# A minibinder against a C6 domain-containing protein

A loop phenylalanine, flanked in sequence by a leucine and a glycine, was the most distinctive residue of the site examined on a C6 domain-containing protein from Mesorhabditis belari. All complexes were modeled by computer, so the structures and binding outcomes below were predictions, not measurements.

Target sequence: MAVAVETTAPCAQCSLDLPTVLTQLDSSYFVPFDNDNVIGYDVDGCAVRNLTCTSNRPNKIRPMIEFNNGTLGTLPGNLTTVTIQLVCNESGSWKMTLFGFTNQIDILSCFGDFSSIFP

Starting binder: STITIKYKDSNGKIKSAELKEATLSESTLKELESLGLNVDGGQAPVIKQDNKILIYAFKDGKWYKADVEVKN

This is the structural model for those sequences.
């Protein structure tokens, strides 16, 4: 059977095991992302993926996403969540466009467990 | 007018930046507001662009911006 996406661009086939997500082994603040899934494909057939970072102390401590172990920067959320969108590129890497700039994302960190500072 | 904020550079070091009051494009404003970043005292978004670090902050109902040049 011909695969329904046989002519699909390489940007439809990025691994969901990337970017590397840091865990509680790296920091007590880190948690997995919620709602991490491919939500669709754009007009070029490239996979579009959403990831949500959620605070376990909503309305007290805002969650934050750190990109590429801090080298690209950070994005704080509202009082409960922050959601980012990644788009797969032709080289098999996940890219984020934010404020008009597109950057490859290799590492993600979700600051979402604040039990150590707000029991 | 200007404000000073602190940010973490690419090596993890805390640096200071002076941000100037700015009129932002409609698309940038929509993006910042959809992320809930139009609140005083919130952590500023910090995004790398080419050889610069782009920083936005909101204070007293006004947006501030800086491009901080990255030195190698």

The 72-residue starting binder had no reliable pose on the target. Each mutant was made from the running best and compared with it. Replaced residues always belong to the binder, and the partners they touched to the target.

## The binder's second and third strands

The first mutant had glutamine in place of Ala44, a third-strand residue with no assignable contacts. It was about level with the start by the score and was not kept. The binder still lacked a dependable pose.

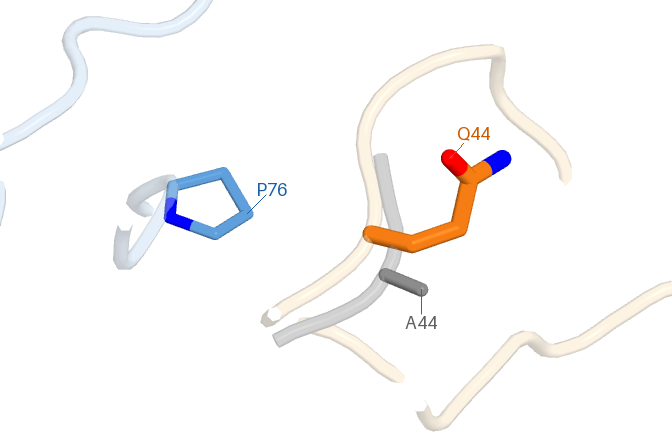
Glutamine in place of Ala44 near Pro76, with the old side chain gray, the new one orange and target residues blue. Each close-up shows one of several predicted models, with close polar atoms joined by dashes; the text goes by what most predictions agree on, which may be fewer bonds.

Next came arginine in place of Gly12 in the second strand and methionine in place of Ile47 in the third, neither site having defined contacts. This mutant was superior by the score and became the running best. Arg12 formed a salt bridge with Glu66 and a hydrogen bond to Asn69, while Met47 lay against Phe67, Leu72 and Phe99. Charge pairing and flexible nonpolar packing may both have helped.

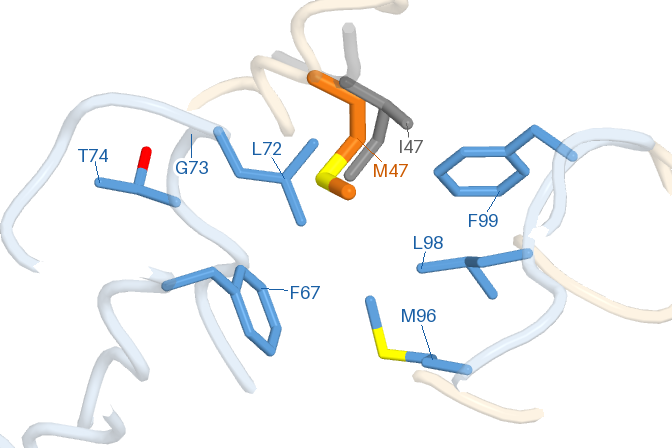
Methionine in place of Ile47, with target Phe67, Leu72, Leu98 and Phe99.

## The helix, the following loop and the third strand

Isoleucine in place of Leu35, a helix residue resting on Leu75, was paired with glutamate in place of Val39, a loop residue grazing Arg62. By the score the pair was far inferior. No reliable pose remained, despite the possible attraction between glutamate and Arg62. Isoleucine's branch near the backbone may have suited the helix poorly.

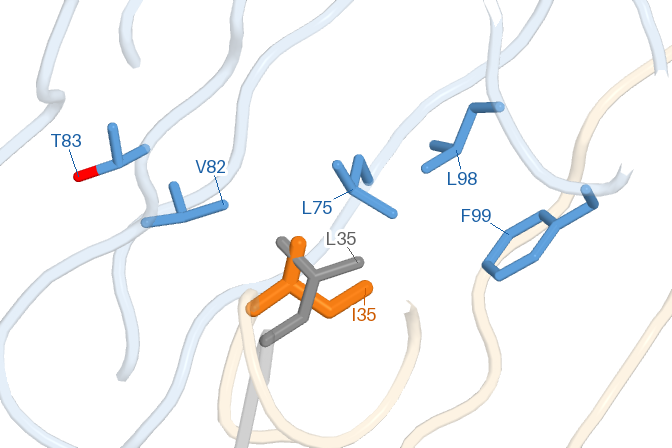
Isoleucine in place of Leu35, with target Leu75, Leu98 and Phe99.

Valine in place of Arg12, the partner of Glu66 and Asn69, came with leucine in place of Gln43, a loop residue lying on Pro76. The mutant proved far inferior, and its placement became uncertain. Valine could not supply arginine's polar bonds, although leucine may have shared the blame.

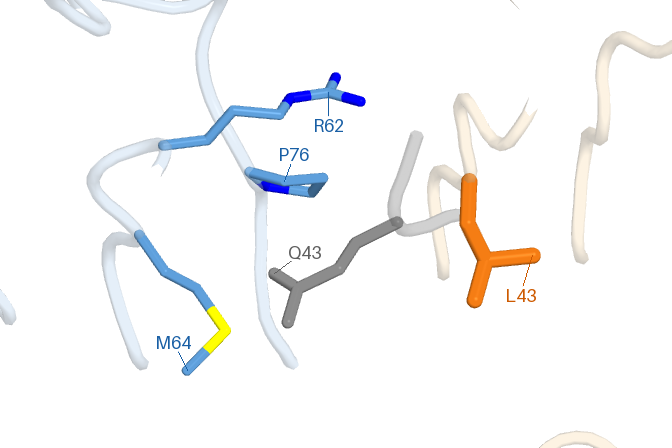
Leucine in place of Gln43, laid onto the earlier design's pose, with target Arg62, Met64 and Pro76.

Another mutant had alanine in place of Thr28, which brushed Phe99 from the helix, and isoleucine in place of Gln43, beside Pro76. It too was far inferior and had no settled pose. Both mutants with a nonpolar residue at 43 had fared badly, hinting at a preference for polarity there.

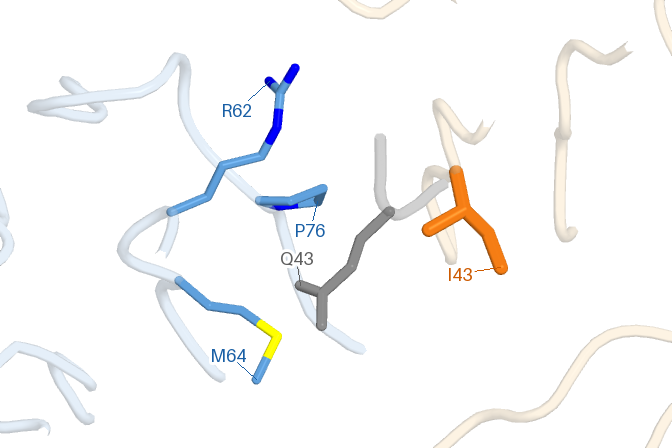
Isoleucine in place of Gln43, with target Arg62, Met64 and Pro76.

Tyrosine in place of Pro45 was combined with leucine in place of Gln49. In the third strand, the proline had met Pro76 and Phe99, and the glutamine had touched Phe101 and hydrogen-bonded to Asn103. The score rated the result inferior. With the pose unresolved, tyrosine's bulk and the loss of glutamine's amide were both plausible causes.

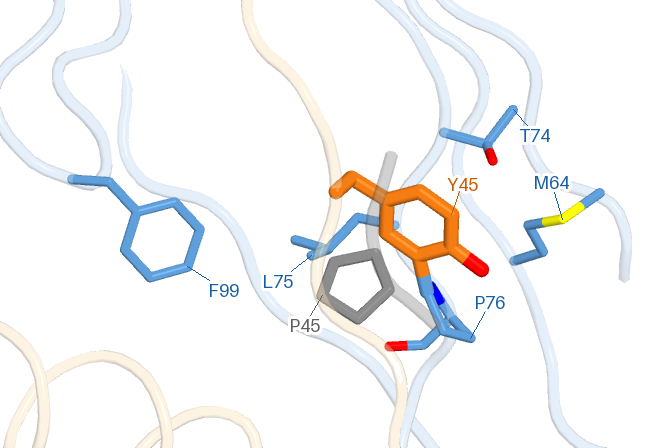
Tyrosine in place of Pro45, with target Leu75, Pro76 and Phe99.

Glutamine in place of Leu35, which contacted Leu75, accompanied glutamate in place of Lys48, which lay along Leu72 and bonded to it backbone to backbone. This combination was far inferior and gave no trustworthy pose. A polar amide probably matched Leu75 poorly, and the charge reversal may have added to the cost.

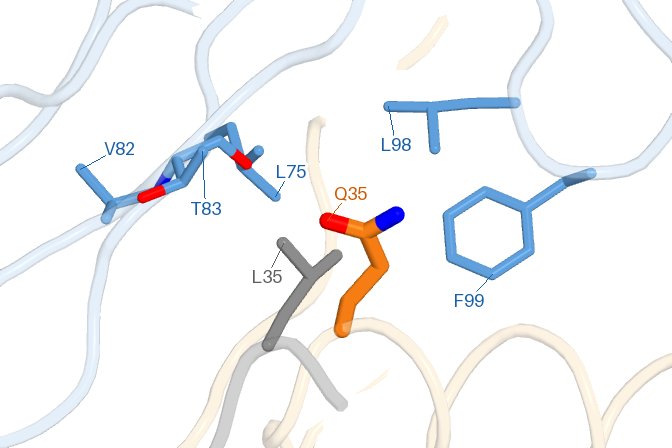
Glutamine in place of Leu35, with target Leu75, Leu98 and Phe99.

Glycine in place of Ala44, which only skimmed Pro76, was tested alone. It was superior by the score and was carried forward. Glycine touched Pro76 just as lightly, but binder Leu37 and Val39 now packed against Gly77 and Arg62, and Lys8 took over the Glu66 salt bridge from Arg12. Gln43 lost its contact with Pro76, and Gln49 its bond to Asn103. Extra room or backbone freedom may have let the loop settle differently.

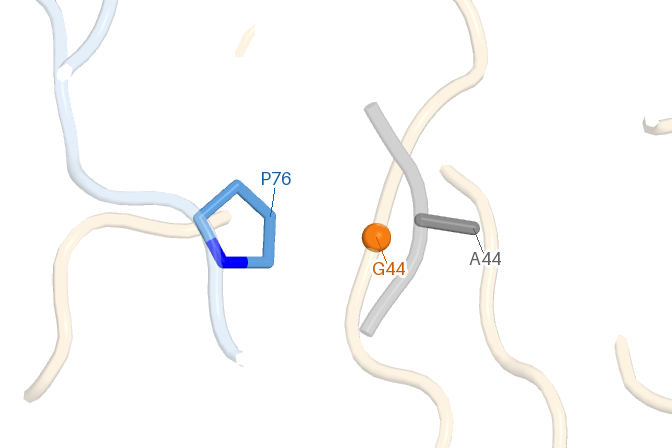
Glycine in place of Ala44, with target Pro76.

In that loop, arginine went in place of Gly36, which had brushed Asn78, and isoleucine in place of Leu37, which had covered Leu75, Pro76 and Gly77. The mutant was far inferior by the score. Arg36 reached Asn78, but Ile37 held only Pro76, and binder Val39 left Arg62. Either replacement could have distorted the loop.

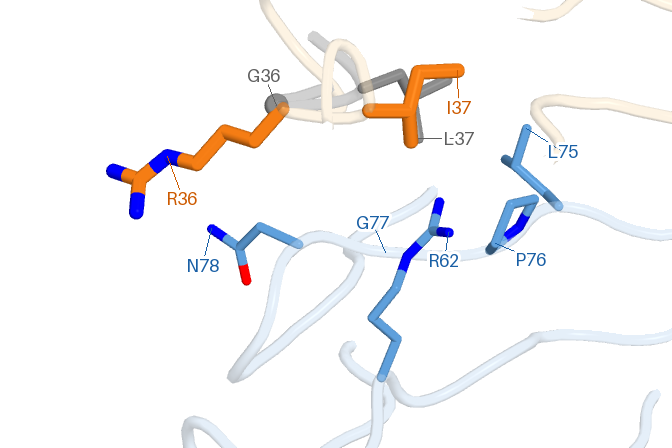
Arginine in place of Gly36 and isoleucine in place of Leu37, with target Leu75, Pro76, Gly77 and Asn78.

## The strand pairing and its flanks

Glycine in place of Arg12, then hydrogen-bonded to Asn69, was joined by serine in place of Asp50, a loop residue at the edge of Phe101. The result was inferior. Neither new residue held a steady contact, and binder Met47 left Phe67 and Leu72, although Lys48 gained a bond to the Gly70 backbone. Losing arginine's reach was a likely contributor.

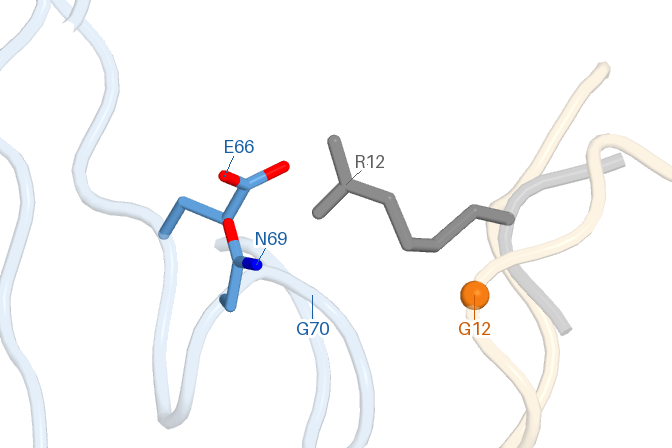
Glycine in place of Arg12, with target Glu66, Asn69 and Gly70.

Lysine in place of Gln43, whose backbone bonded to Arg62, came with arginine in place of Lys48, which paired with Leu72. Superior by the score, this mutant became the running best. Those contacts persisted, and the Arg48 backbone added a bond to Asn103. Binder Met47 exchanged Leu72 for Phe101, and Gln49 bonded to the Thr102 backbone. The gain may have reflected better seating of the strand, since neither new side chain formed a salt bridge with the target.

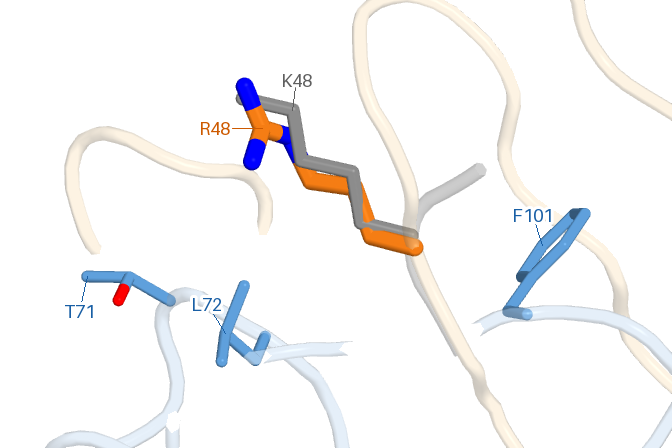
Arginine in place of Lys48, with target Thr71, Leu72 and Phe101.

Methionine in place of Arg48, which contacted Leu72 and Asn103, was combined with leucine in place of Tyr56, a fourth-strand residue resting on Phe99. The pair was superior, and both were kept. Met48 preserved the backbone bonds and spread across Thr71, Leu72 and Gly73, while Leu56 made no steady contact. Binder Gln49 regained Asn103, though Leu37 lost Pro76 and Met47 lost Phe67. A long, uncharged chain plausibly suited this stretch of target, but its effect was not isolated.

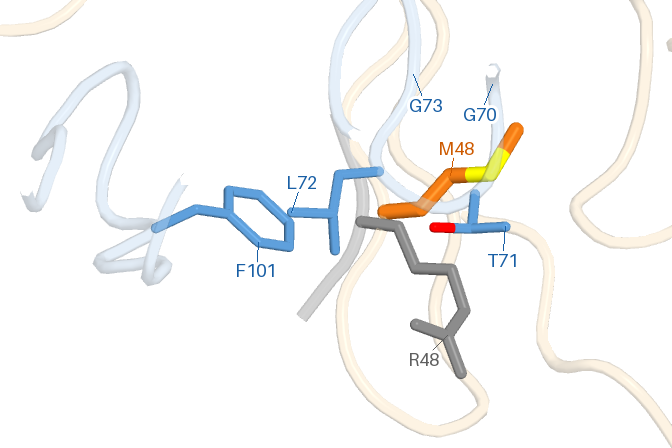
Methionine in place of Arg48, with target Thr71, Leu72 and Gly73.

## Around the target's Pro76 and phenylalanines

Methionine in place of Leu37, which sat on Gly77, was tested with arginine in place of Gly44, next to Pro76. The score placed this mutant far below the running best. No reliable pose survived, perhaps because arginine crowded a position where glycine had been favored.

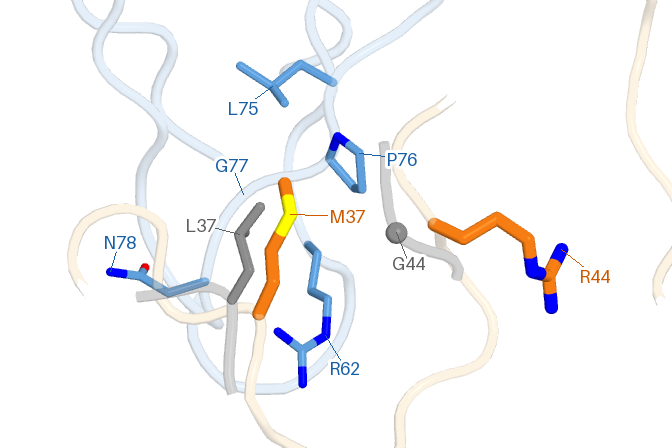
Methionine in place of Leu37 and arginine in place of Gly44, with target Pro76 and Gly77.

A single replacement put isoleucine in place of Glu31, a helix residue that lay against Leu98 and Phe99 and hydrogen-bonded to the Phe99 backbone. It was inferior. Ile31 kept only the Phe99 packing, and binder Leu35 lost Leu98, although Thr28, Leu37 and Met47 gained contacts. The added packing apparently did not make up for glutamate's hydrogen bond and reach.

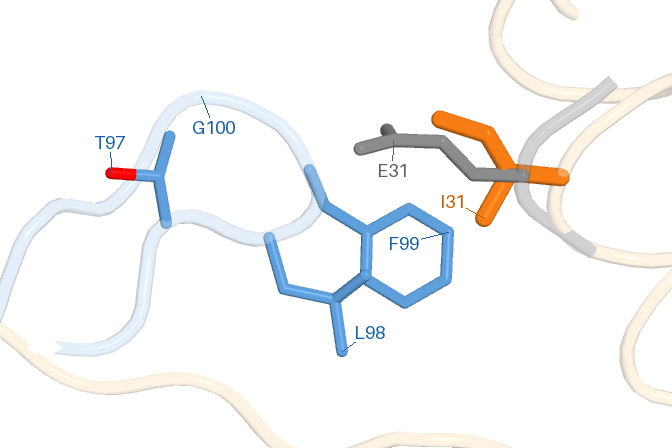
Isoleucine in place of Glu31, with target Leu98 and Phe99.

Serine in place of Pro45, whose ring touched Leu75 and Phe99, was also tested alone. This mutant was far inferior and could not be placed with confidence. Proline probably supplied both a compact nonpolar surface and backbone rigidity, a combination that neither serine nor tyrosine offered.

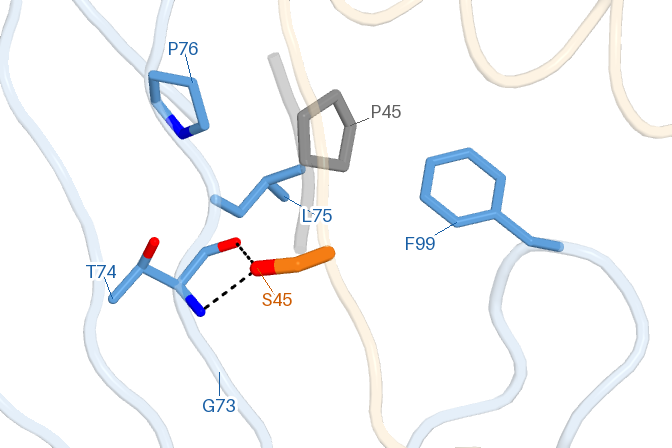
Serine in place of Pro45, with target Leu75, Pro76 and Phe99.

Aspartate went in place of Arg12, which was again salt-bridged to Glu66 and bonded to the Asn69 backbone, and isoleucine in place of Leu54, which met Phe101 from the fourth strand. By the score, the mutant was far inferior. Ile54 retained Phe101, but Asp12 had no steady partner and binder Met48 lost Thr71. A short acidic side chain near Glu66 seemed the likelier cause.

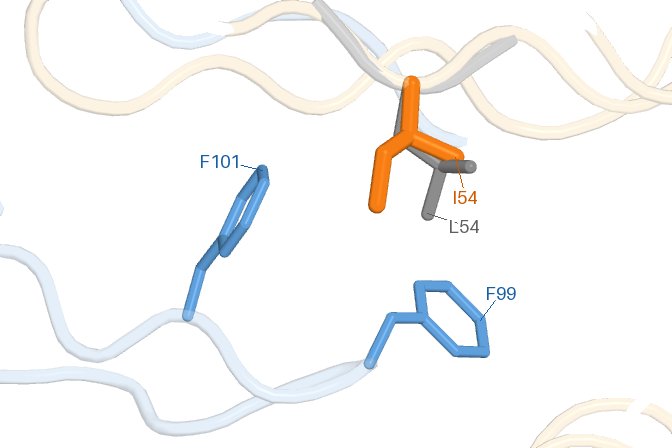
Isoleucine in place of Leu54, with target Phe99 and Phe101.

Serine in place of Gly44 altered a residue in marginal contact with Pro76. The outcome was inferior. Serine likewise only grazed Pro76, but binder Leu37 and Lys43 moved onto that proline, Leu35 traded Leu98 for Phe99, and the packing on Gly77 and Arg62 disappeared. Even a small side chain seemed to undo the loop arrangement gained with glycine.

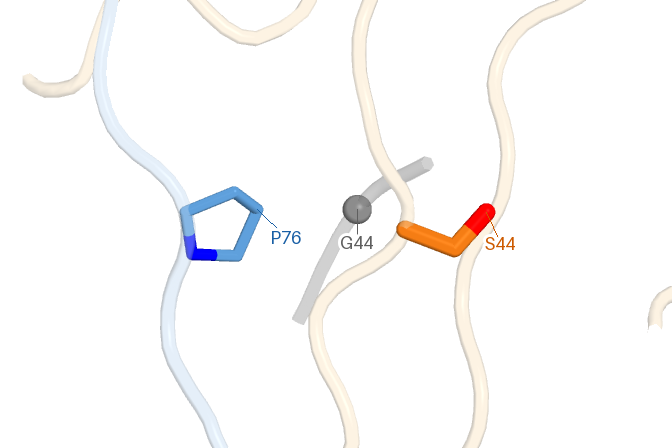
Serine in place of Gly44, with target Pro76.

Phenylalanine in place of Leu32, a helix residue on Phe99, was paired with proline in place of Lys52, a fourth-strand residue just reaching Phe101. The mutant was far inferior and lacked a credible pose. The larger ring may have crowded Phe99, or proline may have disturbed the binder's sheet.

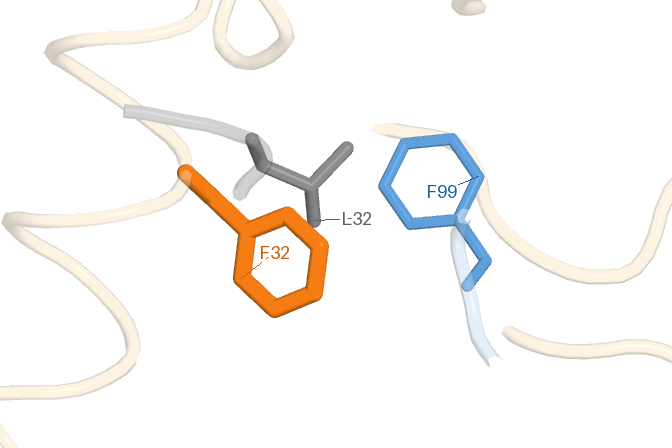
Phenylalanine in place of Leu32, laid onto the earlier design's pose, with target Phe99.

## What the target wants from a binder

The best design overall carried Arg12, Lys43, Gly44, Met47, Met48 and Leu56. It was far superior to the start by the score, and its interface was predicted with confidence.

Final binder: STITIKYKDSNRKIKSAELKEATLSESTLKELESLGLNVDGGKGPVMMQDNKILILAFKDGKWYKADVEVKN

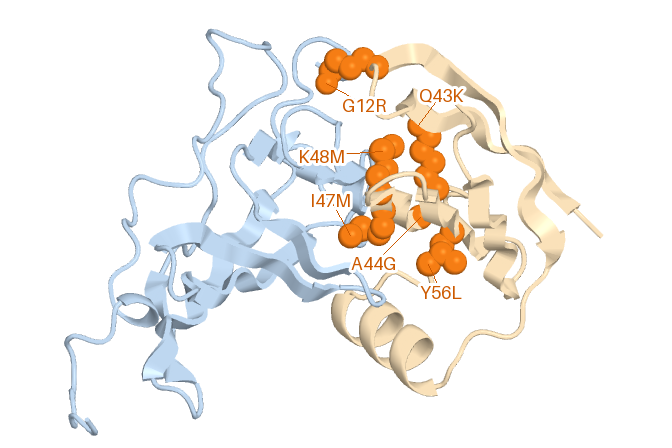
The whole final complex, with the target pale blue, the binder pale orange and side chains that differ from the start as orange spheres.

The predictions favored a binder strand paired with the target's, through backbone bonds from Val46 to Thr74 and from Met48 to Leu72. Nonpolar binder residues Leu32, Leu35, Pro45, Met47 and Leu54 covered the patch formed by target Leu75, Leu98, Phe99 and Phe101. Polar binder residues secured its edges: Arg12 at Glu66 and Asn69, Glu31 at the Phe99 backbone, and Gln49 at Thr102 and Asn103.

Single replacements gave the firmest support, favoring glutamate at binder position 31, glycine at 44 and proline at 45. Paired replacements suggested arginine at 12, leucine at 35 and 37, and methionine at 47 and 48. On that weaker evidence, the predictions argued against short or acidic residues at 12, branched nonpolar residues at 43 and an acidic residue at 48.